# Fitting a nanobody to a phage tail assembly protein

An asparagine on one helix of our target, a phage tail assembly protein from Hyphomicrobiales, sits where the starting nanobody's CDR1 and CDR2 loops meet. These binding loops also cover a neighboring helical stretch, while CDR3 reaches toward the target's C-terminal tail.

Target sequence: MSEPVKVKLSTTYKLAGVETDEITIREPKVADLITVESVSNGGGNNAVLTLMIAQLSGATQPEIAQFSISDYKRCSKIVTPFLIEASADGDA

Starting nanobody: QVQLVESGGGLVQAGGSLRLSCAASGYTSSIFFTGWYRQAPGKERELVAGIQSLFDIEYYADSVKGRFTISRDNAKNTVYLQMNSLKPEDTAVYYCAAISFGLGRYKYWGQGTQVTVSS

Predicted structure:
């Protein structure tokens, strides 16, 4: 599916200047993967995952870092398949 | 940086069960996702099941849903694939793979373990 996925959040956050209880996550492009890889600079899985959520939603990483653990997990479920698919196809 | 060793393959009758193990060593803290892939002769390698390290989010191919269960033992750095109700079409070499985001999208592969399901 190429359509962005809407994820309902447990509470209202301020994301990209808008107060909302919903985050919209689009499908990644190669450029998104490159950006996240370079910005993470060897960071752990949480750094990579929060950066990817931010990149695909238009929010900032500090904004994603404010999510409750449950909201973070909700977003992770949407993003994880994208990361699996990209990695599975790219290796020798 | 990451080494994977599979075990648990073998010959089993249709309807039987096997449990595969994938033991990881090296820089295991970098692993984001561990998956089991399979490749039958003349077919493309396919992801069968996997588990995401942060939240243990499980992923299954439609062909194995309800029959295969993935789990993880963090203390042993080992991922298990419990395969129940095996069918002849499950016959394949099963590979463990780990995805890491260290320097890019690295995928590390095990050597593979043969699963043969006789009718």
């Amino acid at each position: 599916m190429s359509e962005p996925v809407k994820v309902k959040l447990s509470t209202t956050y301020k994301l990209a200047g808008v107060e909302t209880d919903e985050i919209t996550i689009r499908e990644p492009k190669v450029a998104d993967l490159i950006t996240v890889e370079s910005v993470s600079n060897g960071g752990g899985n949480n750094a990579v995952l929060t950066l990817m959520i931010a990149q695909l939603s238009g929010a900032t990483q500090p904004e994603i870092a404010q999510f409750s653990i449950s909201d973070y997990k909700r977003c992770s479920k949407i993003v994880t398949p994208f990361l699996i698919e990209a990695s599975a196809d790219g290796d020798a | 940086q990451v080494q994977l060793v599979e075990s648990g393959g073998g010959l089993v009758q249709a309807g039987g069960s096997l449990r595969l193990s994938c033991a990881a060593s090296g820089y295991t803290s970098s692993i984001f996702f561990t998956g089991w892939y399979r490749q039958a002769p003349g077919k493309e390698r396919e992801l069968v099941a996997g588990i995401q390290s942060l939240f243990d989010i499980e992923y299954y191919a439609d062909s194995v849903k309800g029959r295969f269960t993935i789990s993880r033992d963090n203390a042993k750095n080992t991922v298990y694939l419990q395969m129940n109700s095996l069918k002849p079409e499950d016959t394949a070499v099963y590979y463990c793979a780990a995805i890491s985001f260290g320097l890019g999208r690295y995928k590390y592969w095990g050597q593979g373990t043969q699963v043969t399901v006789s009718s």

Every structure and binding verdict here is computed, not measured. Residues are numbered sequentially along each chain, without an antibody scheme, and all swaps are in the binder.

## 1. What do Y106K and K107R change?

In CDR3, Tyr106 has no lasting partner, while Lys107 lies against target Ser87 and Ala88 and hydrogen-bonds to the Ser87 backbone. Predicted affinity stays about level, so the starting design stands. Arg107 keeps that bond and Lys106 finds no steady contact, which suggests little has changed at the interface.

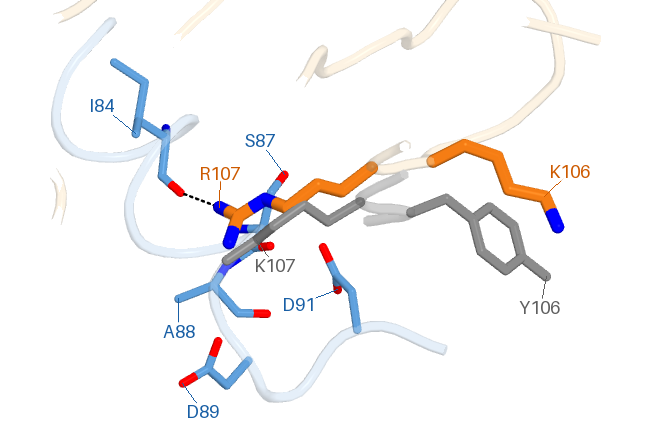
K107R and Y106K near target Ser87, Ala88 and Asp89, with old side chains gray, new ones orange and target residues blue. Dashes in these pictures mark polar contacts in a single prediction; the text follows the consensus of the predictions, so the two can differ.

## 2. How do S30A, F33Q and F101A fare?

In CDR1, Ser30 grazes target Asn45 and Phe33 rests on Ile84; CDR3's Phe101 covers target Val48 and Leu83. The swaps are expected to hurt badly, and no reliable pose emerges. Stripping both rings from hydrophobic partners is the likely cause, though their effects cannot be separated.

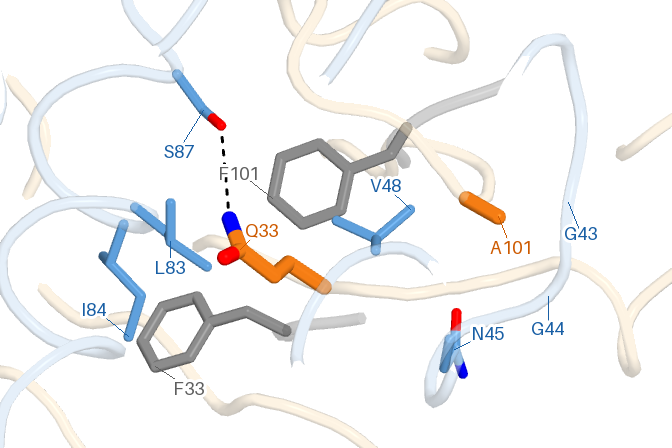
F101A and F33Q beside target Val48, Leu83 and Ile84.

## 3. What follows from L103G, R105I and K107R?

Binder Leu103 has no steady partner, Arg105 forms a salt bridge with target Glu37, and Lys107 meets target Ser87 and Ala88. This variant is predicted to bind better and becomes the best design so far.

Gly103 only brushes target Glu37. Ile105 gives up the salt bridge but rests on target Ser87 and pairs backbone to backbone with Ala88. Arg107 makes backbone hydrogen bonds with target Ala88 and Gly90, plus a salt bridge to Asp89. K107R brought no gain in step 1, so the accompanying swaps may be what lets CDR3 lie along the tail.

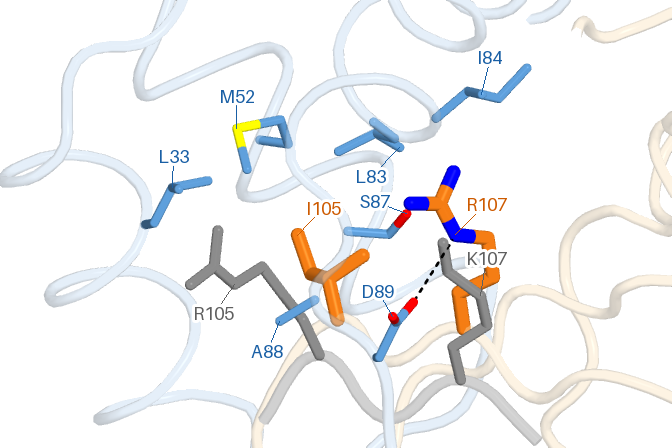
K107R and R105I near target Ser87, Ala88 and Asp89.

## 4. Where do I57Q and R107D lead?

CDR2's Ile57 leans on target Lys77, and Arg107 holds the tail. Predicted affinity decreases. Gln57 adds hydrogen bonds to target Ser76 and the Lys73 backbone, but Asp107 lets go, and binder Ile105 loses its tail contacts too. Repulsion between the new carboxylate and target Asp89 is a plausible reason.

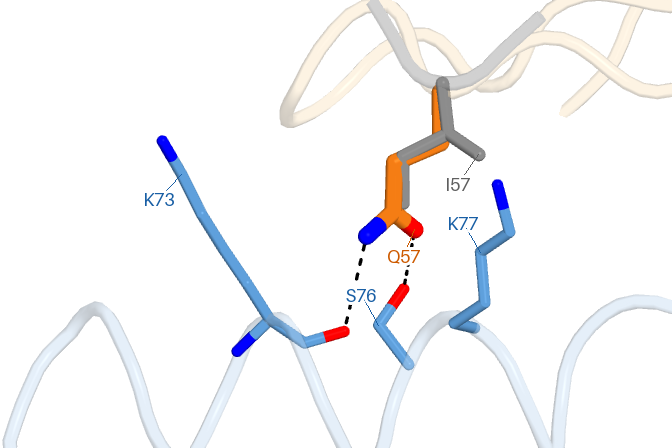
I57Q beside target Lys73, Ser76 and Lys77.

## 5. What about G104A, I105Y and Y108N?

Binder Gly104 skims target Glu37, Ile105 meets Ser87 and Ala88, and Tyr108 lies on the tail's Gly90 and Asp91. The combination is computed to be unfavorable. Tyr105 keeps the backbone bond and reaches target Leu83, which binder Phe101 loses, while Asn108 has no stable contact. The larger ring may be crowding Phe101.

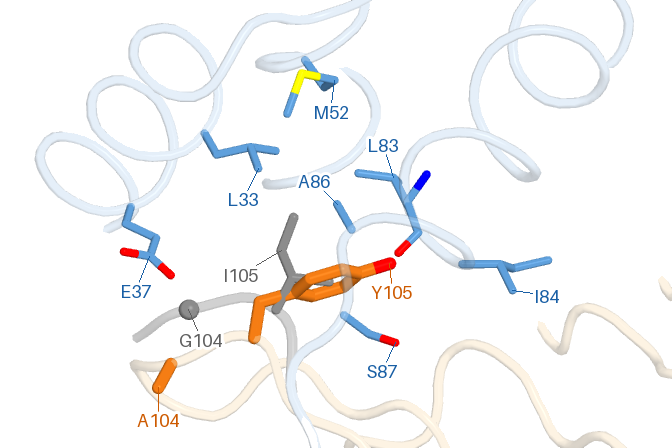
I105Y and G104A near target Glu37, Leu83 and Ser87.

## 6. What happens with F101N and R107N?

Binder Phe101 sits among target Asn45, Val48 and Leu83, and Arg107 pairs with Asp89. Predicted affinity decreases sharply, leaving no trustworthy pose. Asparagine offers neither a broad nonpolar surface nor a positive charge, so both attachments probably suffer.

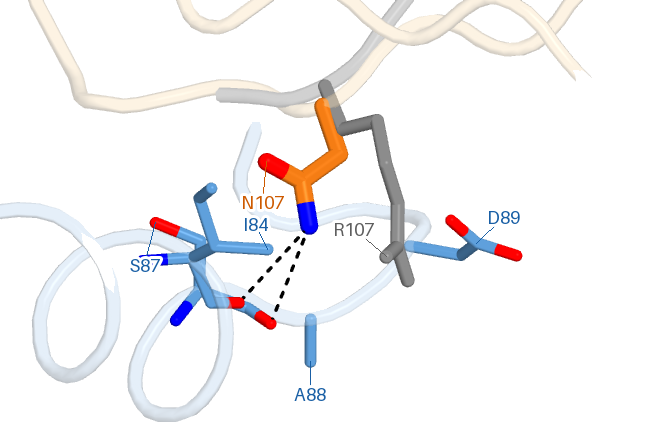
R107N beside target Ser87, Ala88 and Asp89.

## 7. How do F101P, I105K and Y106S play out?

Binder Phe101 covers the target's Val48 and Leu83 patch, Ile105 lies along Ser87 and Ala88, and Tyr106 touches Gly90. The result is predicted to bind worse. In a shifted pose, Pro101 retains only Val48, Lys105 moves to target Gly90 and Asp91, and Ser106 bonds to the Ala88 backbone. The new contacts apparently cannot replace the lost packing and backbone pairing.

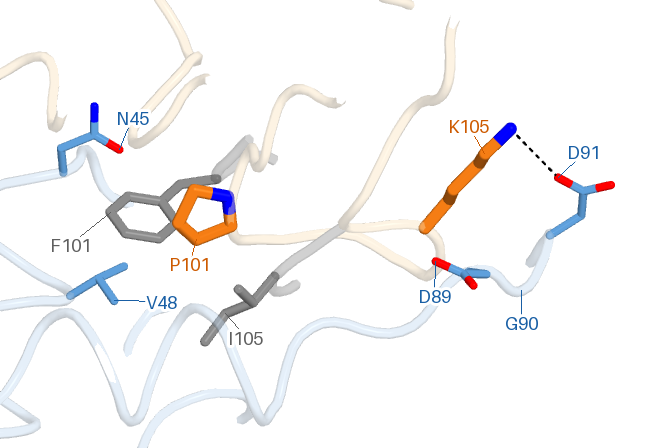
I105K and F101P near target Val48, Gly90 and Asp91, with the old binder laid onto the new pose.

## 8. What comes of F33D, F101L and G104V?

Binder Phe33 rests on target Ile84, Phe101 meets Asn45, Val48 and Leu83, and Gly104 hardly reaches Glu37. Together the swaps are expected to hurt. Each new residue keeps the same partners, though binder Tyr108 leaves the tail. Placing charged Asp33 against a nonpolar isoleucine is one likely cost, but no swap is isolated.

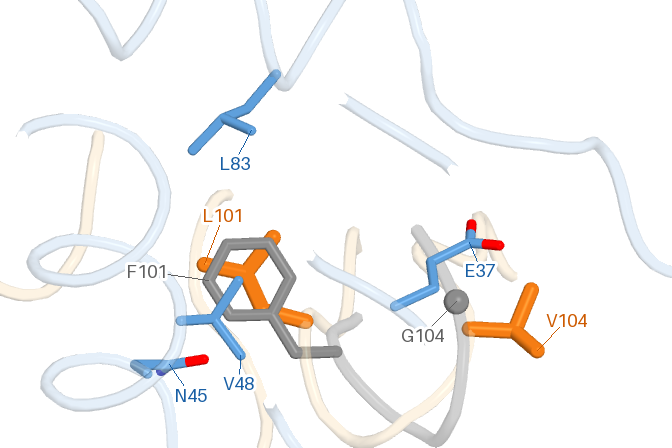
F101L and G104V near target Glu37, Val48 and Leu83.

## 9. What do F32L, Y106L and R107W do?

CDR1's Phe32 presses on target Thr80 and Leu83, while Tyr106 and Arg107 engage the tail. This set is computed to be strongly unfavorable. Leu32 shifts to target Asn45 and Leu49, and Leu106 disengages. Trp107 settles on target Ile84 and Ser87 without arginine's backbone bonds or salt bridge. The hold on both helix and tail probably weakens.

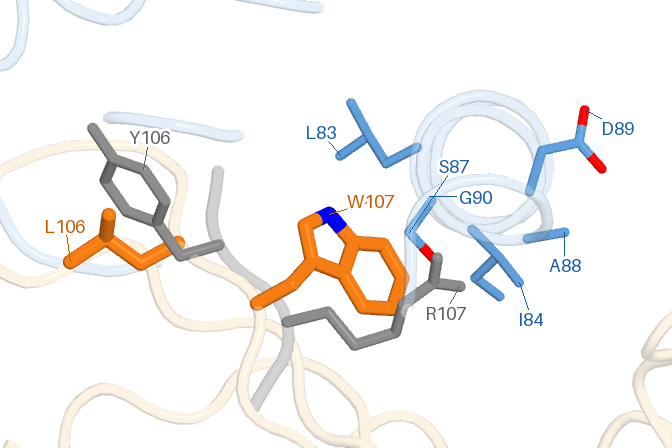
R107W and Y106L near target Ile84, Ser87 and Asp89.

## 10. How does the site take F33V and F55Q?

Binder Phe33 touches target Ile84, and CDR2's Phe55 spreads over target Tyr72, Lys73 and Ser76. The pair is predicted to bind worse. Val33 still reaches Ile84, while Gln55 hydrogen-bonds to Ser76 but loses Tyr72. Both replacements likely bury less nonpolar surface than the rings do.

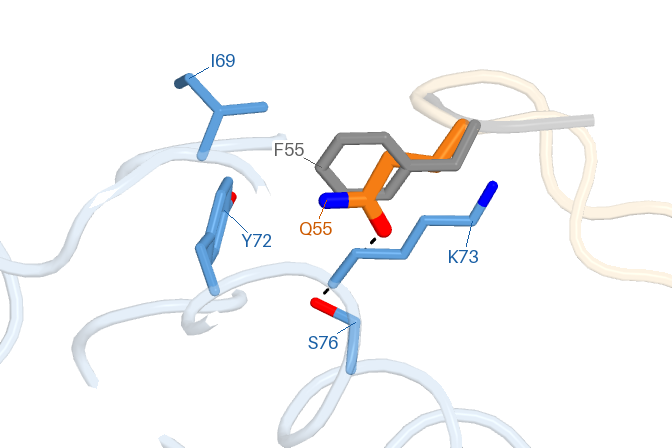
F55Q beside target Tyr72, Lys73 and Ser76.

## 11. What if F33V comes with S30N?

Binder Ser30 sits at the edge of target Asn45, and Phe33 covers Ile84. Here predicted affinity decreases. Asn30 stays peripheral and Val33 touches target Thr80 and Ile84. New contacts appear elsewhere, but binder Ile105 and Tyr106 lose theirs with the tail. A smaller residue at 33 may change how the nanobody sits.

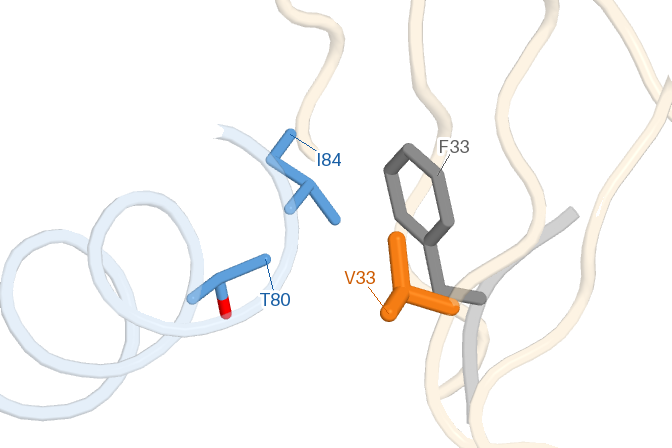
F33V beside target Thr80 and Ile84.

## 12. Where do I57P, R107I and Y108N take the design?

Binder Ile57 contacts target Lys77, while Arg107 and Tyr108 span the tail from Ala88 to Asp91. The variant is predicted to bind far worse, with no dependable pose to inspect. Isoleucine cannot form arginine's salt bridge, and proline may distort CDR2.

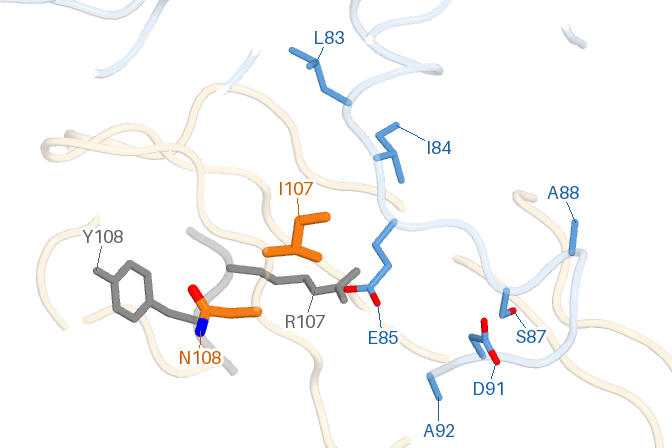
R107I and Y108N near target Ser87, Ala88 and Asp91.

## 13. What is the effect of F32V and Y106K?

Binder Phe32 lies on target Thr80 and Leu83, and Tyr106 on Gly90. These swaps are expected to hurt a great deal. Lys106 keeps its contact, but Val32 leaves both partners and merely grazes target Asn45, which binder Phe101 loses. Since Y106K seemed harmless in step 1, valine's short reach is the likelier culprit.

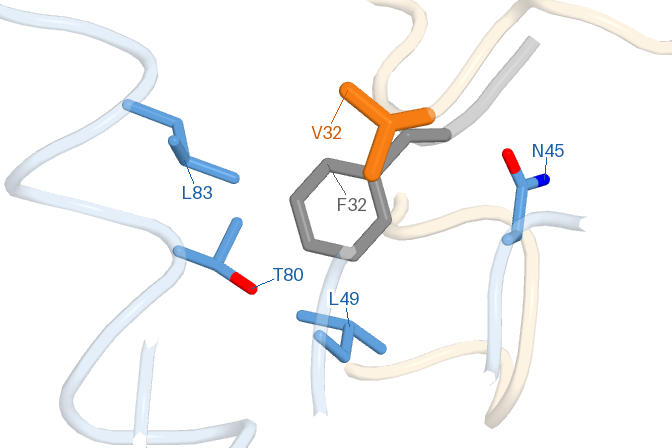
F32V near target Asn45, Thr80 and Leu83.

## 14. What if Y106K comes with Y108E?

Both binder tyrosines touch target Gly90, and Tyr108 also meets Asp91. Predicted affinity increases, making this the best design so far. Lys106 just brushes target Ala88, Glu108 has no steady partner, and the binder's framework Trp109 now rests on target Asp89. The contacts do not readily explain the gain, though charged side chains may suit these peripheral positions.

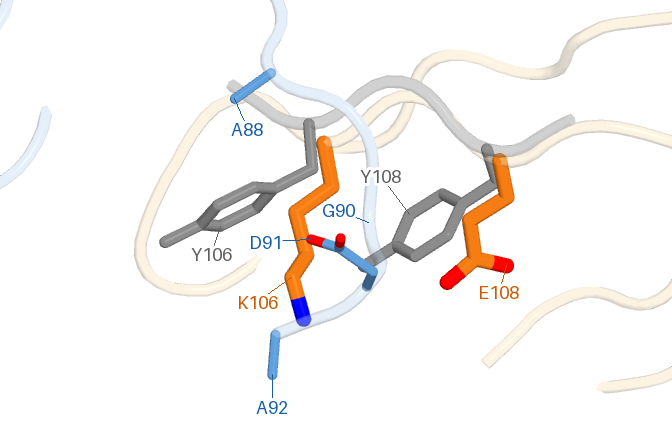
Y106K and Y108E near target Ala88, Gly90 and Asp91.

## 15. How do F32L and R107K compare?

Binder Phe32 now contacts target Asn45, Thr80 and Leu83, and Arg107 still bridges to Asp89. The change is computed to be unfavorable. Leu32 again sits by target Asn45 and Leu49. Lys107 preserves the backbone bonds, but the salt bridge disappears, as does Trp109's contact with Asp89. Side-chain shape seems to matter beyond hydrophobicity or charge alone.

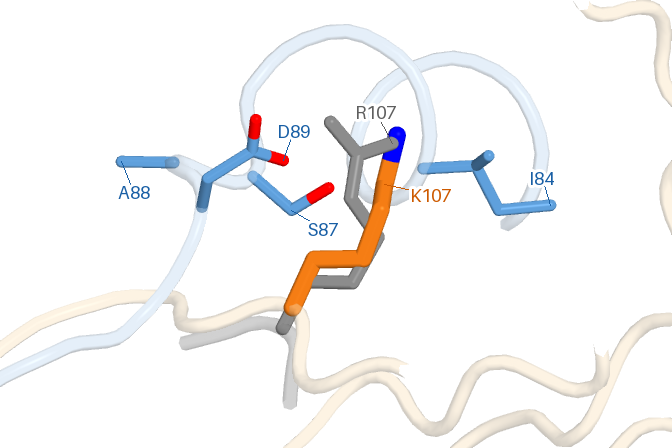
R107K beside target Ser87, Ala88 and Asp89.

## 16. What do I57L and F101L bring?

Binder Ile57 touches target Lys73 and Lys77, and Phe101 covers Asn45, Val48 and Leu83. The swaps are expected to help, and both are kept. Leu57 stays on Lys77. Leu101 retains the ring's partners, and its backbone now hydrogen-bonds to target Asn45, as does that of binder Ser30. The smaller side chain may allow a closer fit, though I57L could contribute. In hindsight, F33D or G104V looks more suspect in step 8.

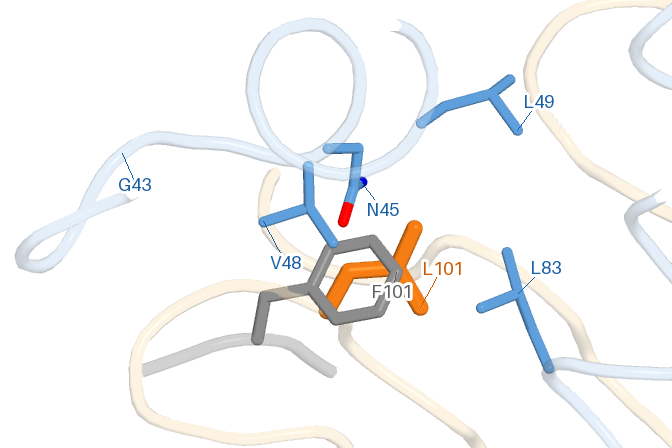
F101L among target Asn45, Val48 and Leu83.

## What this target wants

The overall best design comes from step 16 and is predicted to bind far better than the start. It carries I57L, F101L, L103G, R105I, Y106K, K107R and Y108E.

Final sequence: QVQLVESGGGLVQAGGSLRLSCAASGYTSSIFFTGWYRQAPGKERELVAGIQSLFDLEYYADSVKGRFTISRDNAKNTVYLQMNSLKPEDTAVYYCAAISLGGGIKREWGQGTQVTVSS

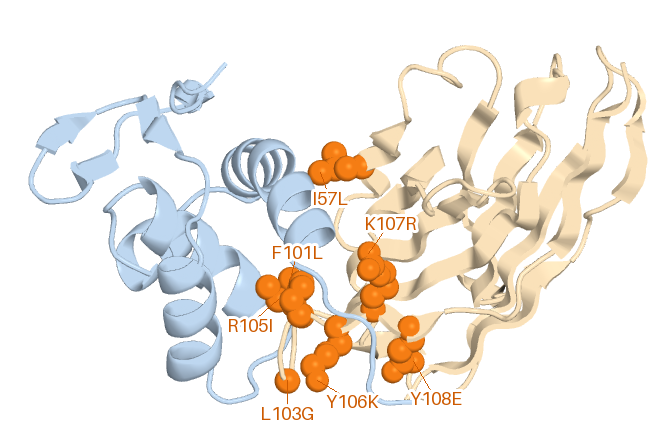
The final complex, with the target pale blue, the binder pale orange and side chains that differ from the start as orange spheres.

Because the swaps come in groups, single-position preferences are inferences. On the helices, the predictions favor nonpolar coverage: binder Phe32 on target Thr80 and Leu83, Phe33 on Ile84, and Phe55 around Tyr72. Binder position 101 suits leucine or phenylalanine against target Val48 and Leu83, and 57 suits leucine or isoleucine against Lys77. Target Asn45 takes hydrogen bonds from the binder's backbone at 30, 31 and 101.

Along the tail, the predictions favor backbone pairing through binder Ile105 and Arg107, with the arginine bridging to target Asp89 and framework Trp109 alongside. Binder positions 106 and 108 accept lysine and glutamate together. The swaps to avoid, by these predictions, are those that shrink the rings at 32, 33 or 55, put alanine, asparagine or proline at 101, or replace the arginine at 107.